# Interface edits in an antibody Fv against a Bacillaceae glutaredoxin family protein

The target was a glutaredoxin family protein from Bacillaceae, possibly one domain of a longer chain. Its site combined a helical face, bearing aromatic and aliphatic side chains, with neighboring loops offering hydrogen-bonding groups.

Target sequence: MTKITIFTQTGCYPCIVLKHWLQQEKIDFVEKNITEDEQALEEFKELNLEFTPVSYIEHKGVKHQVLGISQKKFSNILSS

Starting Fv: VH: EVQLVESGGGLIQPGGSLRLSCAASGFTLSDYFMSWVRQAPGKGLEWVSVINYGGNPNYADSVKGRFTISRDNSKNTLYLQMSSLRAEDTAVYYCARADGPKLDYWGQGTMVTVSS VL: DIQMTQSPFTLSASVGDRVTITCRASQSVYNYLNWYQQKPGKAPKLLIYAASSLYSGVPSRFSGSESGTDFTLTISSLQPEDFATYYCQQIYYLPLTFGQGTKVEIK

Co-folded model of the target and the binder:
């Protein structure tokens, strides 16, 4: 069982790259855009995050955080 | 071997149209973001446009509504359709491959001159 | 749009000199900053990506660093082939803006 949430912001080019890679690989995710969603911004600040994209991956009951874009880190987590 | 070869540059009058091509070899073009970057004579580099994996474009404000980035995956070729050309569009136009955060391969450029 | 301010615009140096080029972003672009080298009549070549990561095949005399919104390209011992124009580029916000360039010339 895998749950992926990504924090993004409008105009963030690395966010565009990450989203399109996930879509191309047919990996489901929930996007929390901190520019367009006040609740997403509040969560972002509560987590003390400083930049986007940031991904939270829950896979086989284990929670992971990936800062920035790293397709390798995503693949390693999902194949574990 | 990764190669990018631009073509289609030339002399054109203001208000004219021109299509640039960028032939890619050594990789599948649709697996990467692709960009056009231009350089006016004696000036610096200016980003023009990017096309993502799914074919969705983004443009610099200076070219929005006049330029269209596209690709033909069967020919492994990137295009820049330019219209309503102005003197300030005079530049060498480079295509470049984006591998994540880096523009790692660039073509040799093709010169576009817009002059009456 | 993010403004990238390079300095100096022109730099005269001798072979063997330590050369430092600075790029300042008008707001944080994190480490999403690339450095390119361009020789006359040629396409740019990638040197540094992610502010400090050396691209494959680039000599180790090139290095990059960051402090806040200030980014530095350093050439530890300038070689004859290093006389060129250098550009920074931020790639965090669209449009993906370049600095104006720093031309490194023979003294």
């Amino acid at each position: 069982m895998t749950k992926i949430t990504i924090f993004t912001q409008t105009g963030c080019y690395p966010c565009i790259v990450l989203k399109h890679w996930l879509q191309q690989e047919k990996i489901d995710f929930v996007e929390k855009n901190i520019t367009e969603d006040e609740q997403a911004l509040e969560e972002f600040k509560e987590l003390n995050l400083e930049f986007t994209p940031v991904s939270y991956i829950e896979h086989k009951g284990v929670k992971h955080q990936v800062l920035g874009i790293s397709q390798k880190k995503f693949s390693n987590i999902l194949s574990s | 071997e990764v190669q990018l070869v631009e073509s289609g540059g030339g002399l054109i009058q203001p208000g004219g149209s021109l299509r640039l091509s960028c032939a890619a070899s050594g990789f599948t073009l649709s697996d990467y973001f692709m960009s056009w970057v231009r350089q006016a004579p004696g000036k610096g580099l200016e980003w023009v446009s990017v096309i993502n994996y799914g074919g969705n474009p983004n443009y610099a404000d200076s070219v929005k509504g006049r330029f269209t980035i596209s690709r033909d995956n069967s020919k492994n070729t990137l295009y820049l359709q330019m219209s309503s050309l102005r003197a300030e569009d005079t530049a060498v136009y480079y295509c470049a491959r984006a591998d994540g955060p880096k523009l790692d391969y660039w073509g040799q450029g093709t010169m576009v001159t817009v002059s009456s | 749009d993010i403004q990238m301010t390079q300095s100096p615009f022109t730099l005269s140096a001798s072979v063997g000199d330590r050369v430092t080029i600075t790029c300042r972003a008008s707001q944080s672009v994190y480490n999403y900053l690339n450095w390119y080298q361009q020789k006359p009549g040629k396409a740019p070549k990638l040197l540094i990506y992610a502010a400090s990561s050396l691209y494959s095949g680039v000599p180790s005399r090139f290095s990059g660093s960051e402090s806040g919104t200030d980014f530095t390209l350093t050439i530890s011992s300038l070689q004859p082939e290093d006389f060129a124009t250098y550009y920074c580029q931020q790639i965090y916000y669209l449009p993906l803006t370049f600095g104006q360039g720093t031309k490194v010339e023979i003294k």

All structures and outcomes reflect a computational view of the interface, and none was measured in a laboratory. Residues are numbered sequentially along each chain, with antibody residues marked heavy or light; unmarked residues belong to the target.

Initially, heavy Phe33 lay against Tyr13, Ile16 and Val17 on the helix, while heavy Asn52 and Tyr53 met His20. Light Leu94 and Leu96 flanked the target's Tyr13, and light Tyr30 and Tyr92 reached the loops. Each variant was made from, and compared with, the best design so far, called the reference.

## 1. Light Y30E

Light Tyr30, in CDR-L1, rested on Phe51 and hydrogen-bonded to the Glu50 backbone. Predicted affinity was similar with glutamate, and the reference was kept. The Phe51 contact survived without the hydrogen bond, suggesting that this bond contributed little.

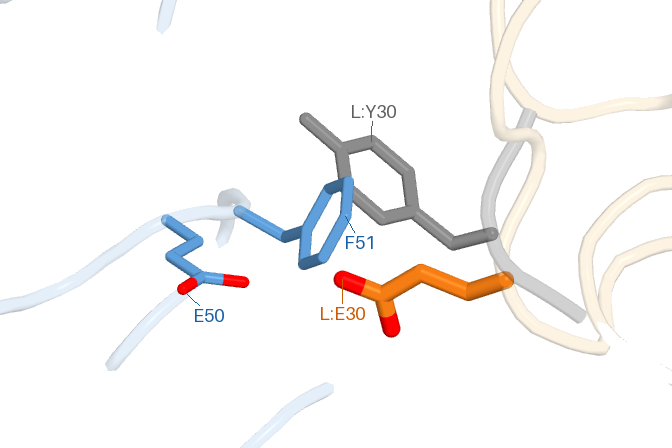
Light Y30E is shown beside Glu50 and Phe51, with the old side chain gray, the new one orange and target residues blue. These views use one predicted model apiece and draw its polar contacts as dashes; the text counts only contacts that most of the models share.

## 2. Light Y92V

Light Tyr92, in CDR-L3, hydrogen-bonded to Gln9 and Thr52, contacted Cys12 and Pro14, and paired its backbone with that of Tyr13. Valine was predicted to be strongly destabilizing for binding and was rejected. The variant could not be placed reliably. A short, nonpolar side chain probably could neither fill the space nor replace the polar contacts.

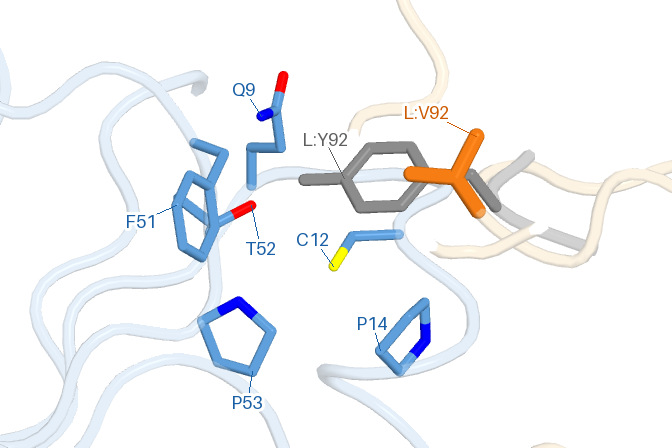
Light Y92V is shown with Gln9, Cys12, Pro14 and Thr52.

## 3. Heavy N56I

Heavy Asn56, in CDR-H2, only grazed His20. Isoleucine made for an essentially unchanged binder in the prediction and was not kept. It found no consistent partner, so little seemed to be gained or lost.

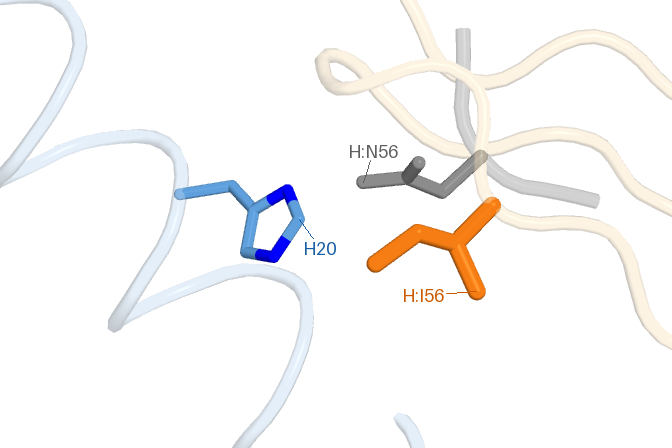
Heavy N56I is shown near His20.

## 4. Heavy A98L and light Y30D/Y93G

Heavy Ala98 brushed Tyr13, light Tyr30 engaged Glu50 and Phe51, and light Tyr93 skimmed Gln9 and Gly11. Predicted affinity was lower than for the reference, which stood. No dependable pose emerged to explain the loss. Crowding by leucine or loosening of CDR-L3 by glycine was possible, but neither edit was tested alone.

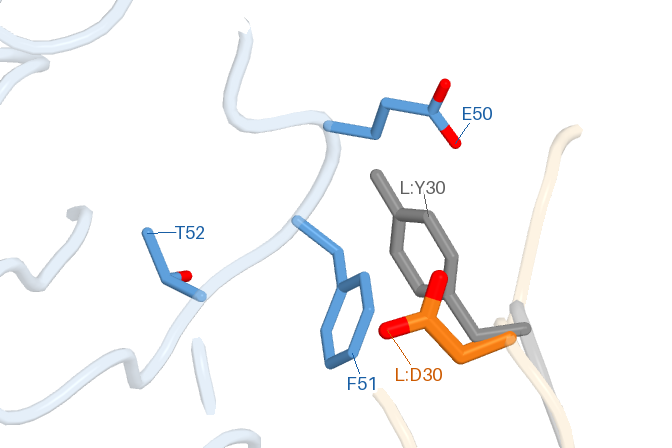
Light Y30D is shown near Glu50, Phe51 and Thr52, with the variant laid onto the earlier design's pose.

## 5. Light Y93M

Light Tyr93, despite its size, had only marginal contact with Gln9 and Gly11. Methionine was predicted to be strongly stabilizing for binding, and this variant became the reference. Light Met93 settled against Gln9, Gly11 and Cys12, while light Leu94 shifted from Tyr13 to Gly11. The flexible thioether chain probably followed this loop more closely than a rigid ring could.

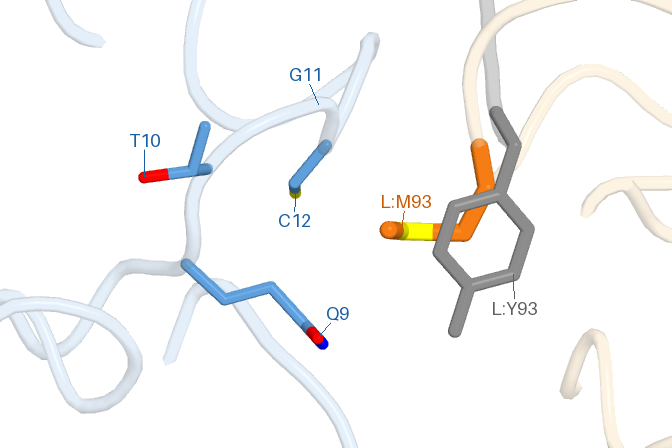
Light Y93M is shown with Gln9, Thr10, Gly11 and Cys12.

## 6. Light Y92H

Light Tyr92 now contacted Pro14 and Phe51 and hydrogen-bonded to Gln9 and the backbones of Tyr13 and Thr52. Histidine made for a worse predicted binder and was discarded. Only the backbone bond to Tyr13 remained, suggesting that the smaller ring, although polar, lacked the necessary reach.

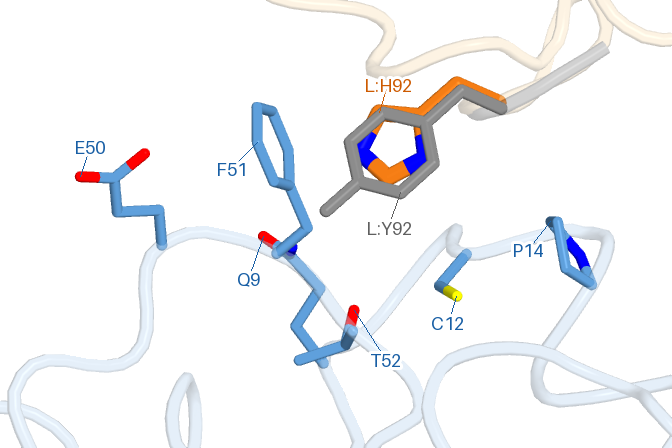
Light Y92H is shown with Gln9, Pro14, Phe51 and Thr52.

## 7. Light Y32W

Light Tyr32, in CDR-L1, lay against Pro14. Predicted affinity was higher with tryptophan, which entered the reference. The indole reached Tyr13 and Ile69 as well as Pro14. Tyr13 also gained a contact with light Ile91 and a hydrogen bond with the heavy Gly100 backbone. Better burial of this patch may have outweighed losses elsewhere, including the bond from light Tyr92 to Gln9.

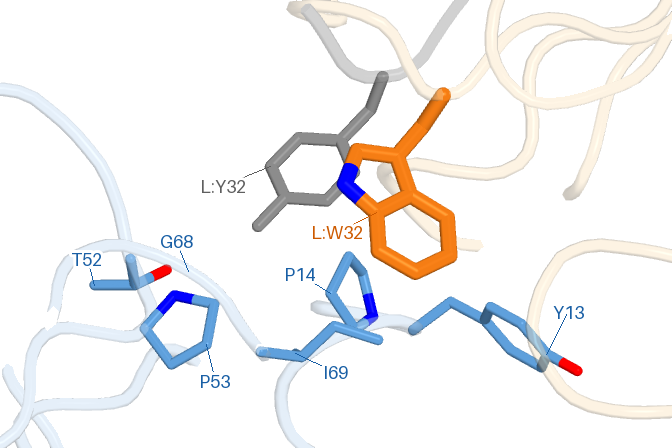
Light Y32W is shown with Tyr13, Pro14 and Ile69.

## 8. Heavy N52R/Y53V and light Y30K/L96R

Heavy Asn52 grazed Ile16, heavy Tyr53 covered His20, light Tyr30 met Glu50 and Phe51, and light Leu96 touched Tyr13. The combination was computed to be severely destabilizing for binding and was dropped. Its pose was uncertain. Added positive charge, particularly beside Tyr13, and removal of the ring over His20 were plausible but inseparable causes.

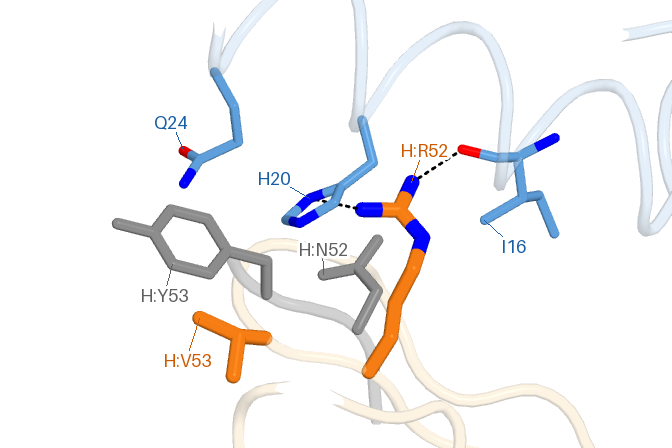
Heavy N52R/Y53V is shown with Ile16, His20 and Gln24.

## 9. Heavy N52S/N56D and light Y30F/W32Y

Heavy Asn52 brushed Ile16, and heavy Asn56 had no stable partner. Light Tyr30 engaged Glu50 and Phe51, while light Trp32 spanned Tyr13, Pro14 and Ile69. Together the edits made for a better predicted binder and were carried forward, including the return to light Tyr32.

Heavy Ser52 and Asp56 both contacted the target's His20, heavy Tyr53 extended to Trp21 and Gln24, and heavy Val50 met Tyr13. Light Phe30 retained Phe51, whereas light Tyr32 kept only Pro14. A closer fit of CDR-H2 along the helix may have more than offset the loss of tryptophan.

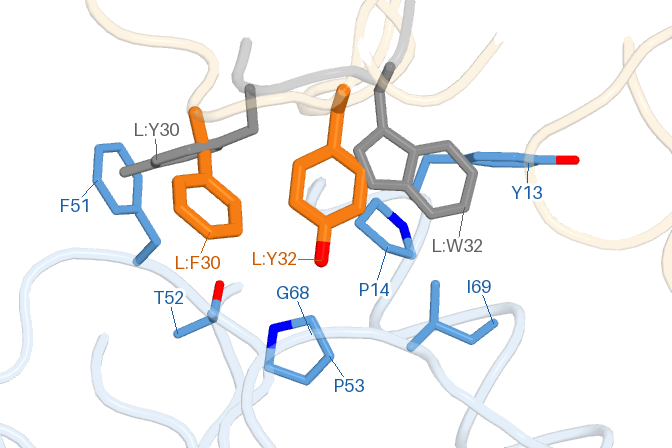
Light Y30F/W32Y is shown with Tyr13, Pro14, Phe51 and Ile69.

## 10. Heavy G100K

Heavy Gly100, in CDR-H3, lay just within reach of Tyr13 and Val17. Predicted affinity with lysine was similar, so the reference stayed. Lysine reached Gln71, and heavy Pro101 met Tyr13 and Val17. The contacts did not explain the absence of a gain.

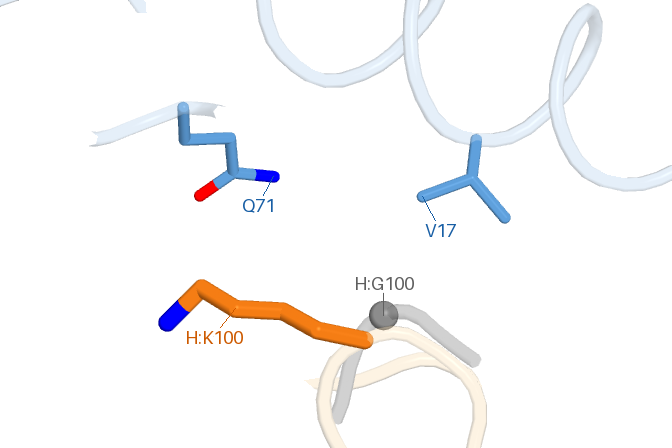
Heavy G100K is shown with Val17 and Gln71.

## 11. Heavy N58Y/G100K/P101T

Heavy Asn58 skimmed Ile16, heavy Gly100 grazed Tyr13 and Val17, and heavy Pro101 made no lasting contact. The set was predicted to be stabilizing for binding and became the reference.

Heavy Tyr58 lay on Ile16 and hydrogen-bonded to His20. Heavy Lys100 contacted Ile69 and Gln71, and its backbone bonded to Tyr13, which was also enclosed by heavy Thr101 and light Ile91 and Leu94. Since lysine alone had been neutral, the gain presumably required one or both of the other edits. Tyrosine offered reach, and replacing proline may have let CDR-H3 adjust.

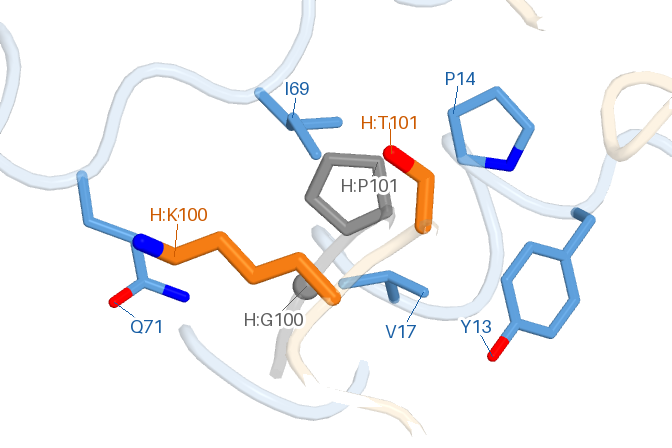
Heavy G100K/P101T is shown with Tyr13, Ile69 and Gln71.

## 12. Heavy L103F

Heavy Leu103, in CDR-H3, had no persistent target contact. Phenylalanine left predicted binding about the same and was not adopted. Its ring only brushed Tyr13, probably from too far away to matter.

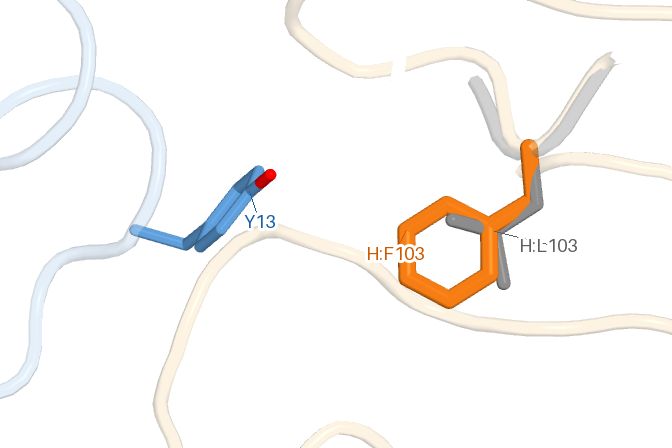
Heavy L103F is shown near Tyr13.

## 13. Light F30M/Y32I/L94Y/L96G

Light Phe30 touched Phe51, light Tyr32 touched Pro14, light Leu94 spanned Gly11, Tyr13 and Ile16, and light Leu96 supported Tyr13. Predicted affinity was much lower, and the reference was retained.

The replacements kept those partners, except for light Gly96, which lost Tyr13. CDR-H2 also lost contacts with His20, Trp21 and Gln24. A gap beside Tyr13 may have shifted the whole interface, although no edit was isolated.

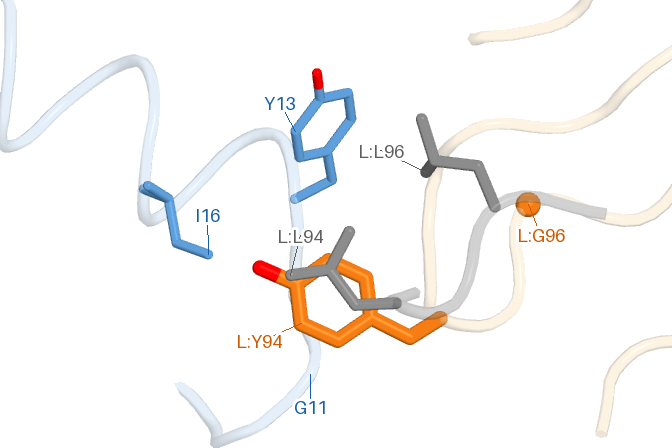
Light L94Y/L96G is shown with Gly11, Tyr13 and Ile16.

## 14. Heavy D31H and light Y92L/L94Y

Heavy Asp31 grazed Gln24, light Tyr92 bonded to Gln9 and Thr52 beside Pro14, and light Leu94 covered Gly11, Tyr13 and Ile16. The edits were predicted to destabilize binding and were rejected.

Light Leu92 kept Pro14 and the Tyr13 backbone bond but lost Gln9 and Thr52. Light Tyr94 lost Ile16, and heavy His31 had no steady partner. The missing hydrogen bonds were a likely contributor, consistent with variants 2 and 6.

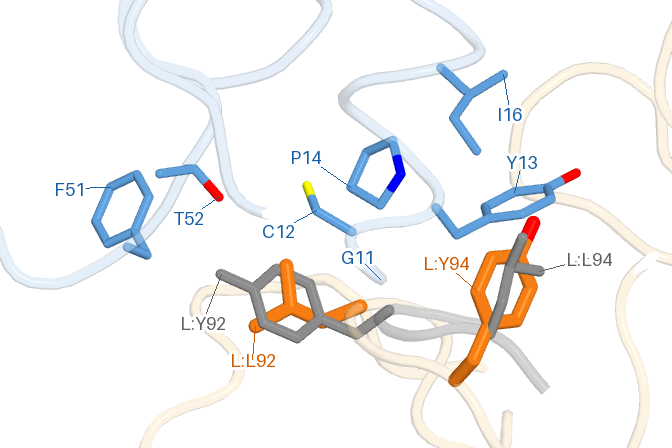
Light Y92L/L94Y is shown with Gly11, Tyr13, Pro14, Ile16 and Thr52.

## 15. Heavy Y58V/K100L and light I91M/M93A

Heavy Tyr58 bridged Ile16 and His20, and heavy Lys100 engaged Tyr13, Ile69 and Gln71. Light Ile91 touched Tyr13, and light Met93 lined Gln9, Gly11 and Cys12. The changes made for a worse predicted binder and were not kept.

Heavy Val58 fell out of contact, heavy Leu100 held only Ile69, and light Ala93 scarcely reached the target, while light Met91 preserved the Tyr13 contact. The shortened side chains probably shared responsibility.

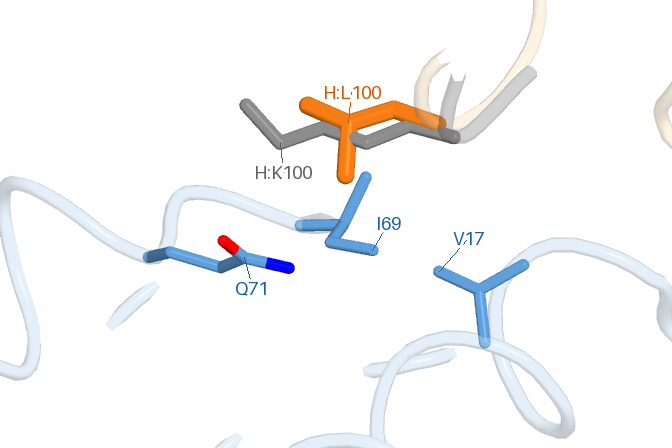
Heavy K100L is shown with Val17, Ile69 and Gln71.

## 16. Heavy Y58H/L103F and light I91T

Heavy Tyr58 engaged Ile16 and His20, heavy Leu103 lacked a regular partner, and light Ile91 touched Tyr13. Predicted affinity was similar, leaving the reference in place. All the new side chains made only glancing contacts, and the hydrogen bond to His20 disappeared. The contacts did not account for this tolerance, which cautioned against crediting variant 11 to heavy Tyr58 alone.

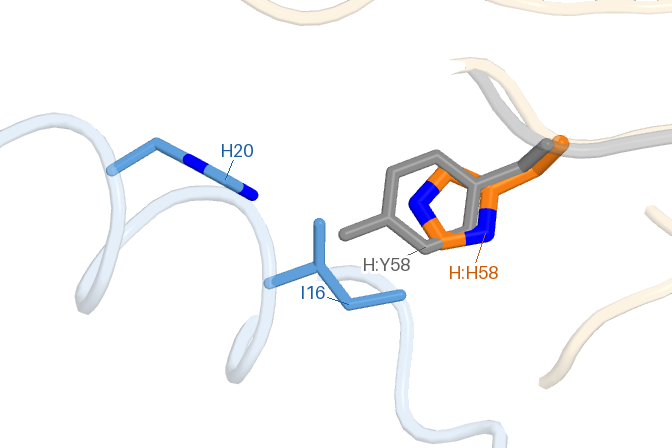
Heavy Y58H is shown with Ile16 and His20.

## 17. Light Y32L

Light Tyr32 rested on Pro14. Leucine was computed to be neutral for binding and was not carried forward. It contacted Pro14 and Phe51, suggesting that nonpolar bulk could serve here without an aromatic ring.

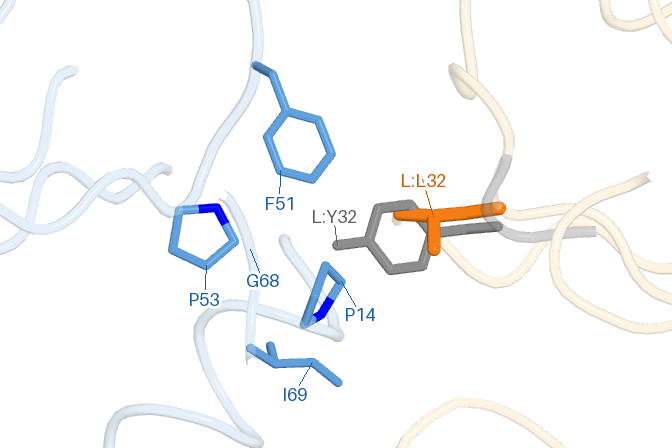
Light Y32L is shown with Pro14, Phe51 and Ile69.

## 18. Heavy F33L and light Y92F/M93Y/L96E

Heavy Phe33 covered Tyr13, Ile16, Val17 and His20. Light Tyr92 bonded to Gln9 and Thr52, light Met93 lined Gln9, Gly11 and Cys12, and light Leu96 touched Tyr13. The combination made for a far worse predicted binder and was rejected.

Heavy Leu33 lost Val17 and His20, and light Phe92 lost the bonds to Gln9 and Thr52. Light Tyr93 hydrogen-bonded to Gln9 but left Gly11 and Cys12, while light Glu96 hardly reached Tyr13. Poorer packing, the missing hydroxyl and a charge in nonpolar surroundings could each have contributed.

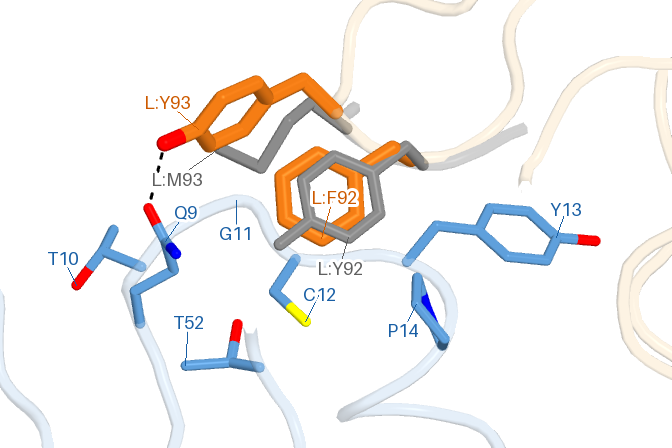
Light Y92F/M93Y is shown with Gln9, Gly11, Cys12 and Thr52.

## Final design and target preferences

Variant 11 was the best overall, carrying heavy N52S/N56D/N58Y/G100K/P101T and light Y30F/Y93M. It was predicted to bind far better than the starting Fv, and its interface was modelled with confidence.

Final Fv: VH: EVQLVESGGGLIQPGGSLRLSCAASGFTLSDYFMSWVRQAPGKGLEWVSVISYGGDPYYADSVKGRFTISRDNSKNTLYLQMSSLRAEDTAVYYCARADKTKLDYWGQGTMVTVSS VL: DIQMTQSPFTLSASVGDRVTITCRASQSVFNYLNWYQQKPGKAPKLLIYAASSLYSGVPSRFSGSESGTDFTLTISSLQPEDFATYYCQQIYMLPLTFGQGTKVEIK

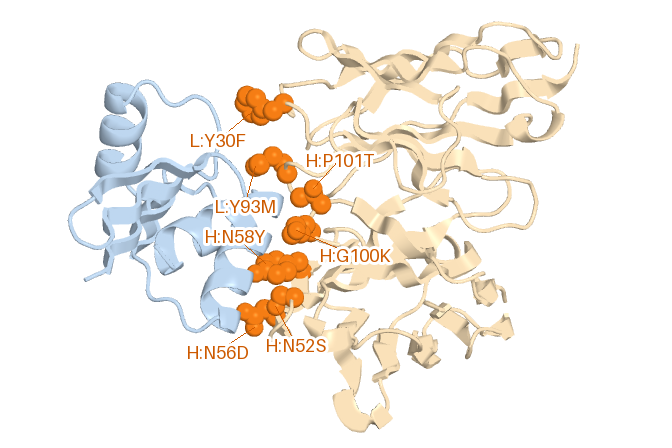
The final complex is shown with the target pale blue, the binder pale orange and side chains that differ from the start as orange spheres.

At the target's loops, the predictions favored tyrosine at light 92, able to hydrogen-bond to Gln9 and Thr52, and flexible methionine at light 93, the largest gain from a single edit. Along the helix, they favored nonpolar enclosure of Tyr13 by heavy Phe33 and light Leu94 and Leu96, with the ring of heavy Tyr53 over His20 and Trp21. Small polar residues at heavy 52 and 56 and the combination of heavy Tyr58, Lys100 and Thr101 were also favored, although all these helix preferences rested on grouped edits.

Light 30 and 32 accepted varied side chains that maintained contact with Phe51 and Pro14, respectively, and extra bulk at heavy 103 offered no evident benefit. The predictions argued most clearly against replacing light Tyr92. They also disfavored combinations that shrank the aromatic residues at heavy 33 or 53, stripped the side chain from light 93, or put a charge or glycine at light 96 beside the target's Tyr13.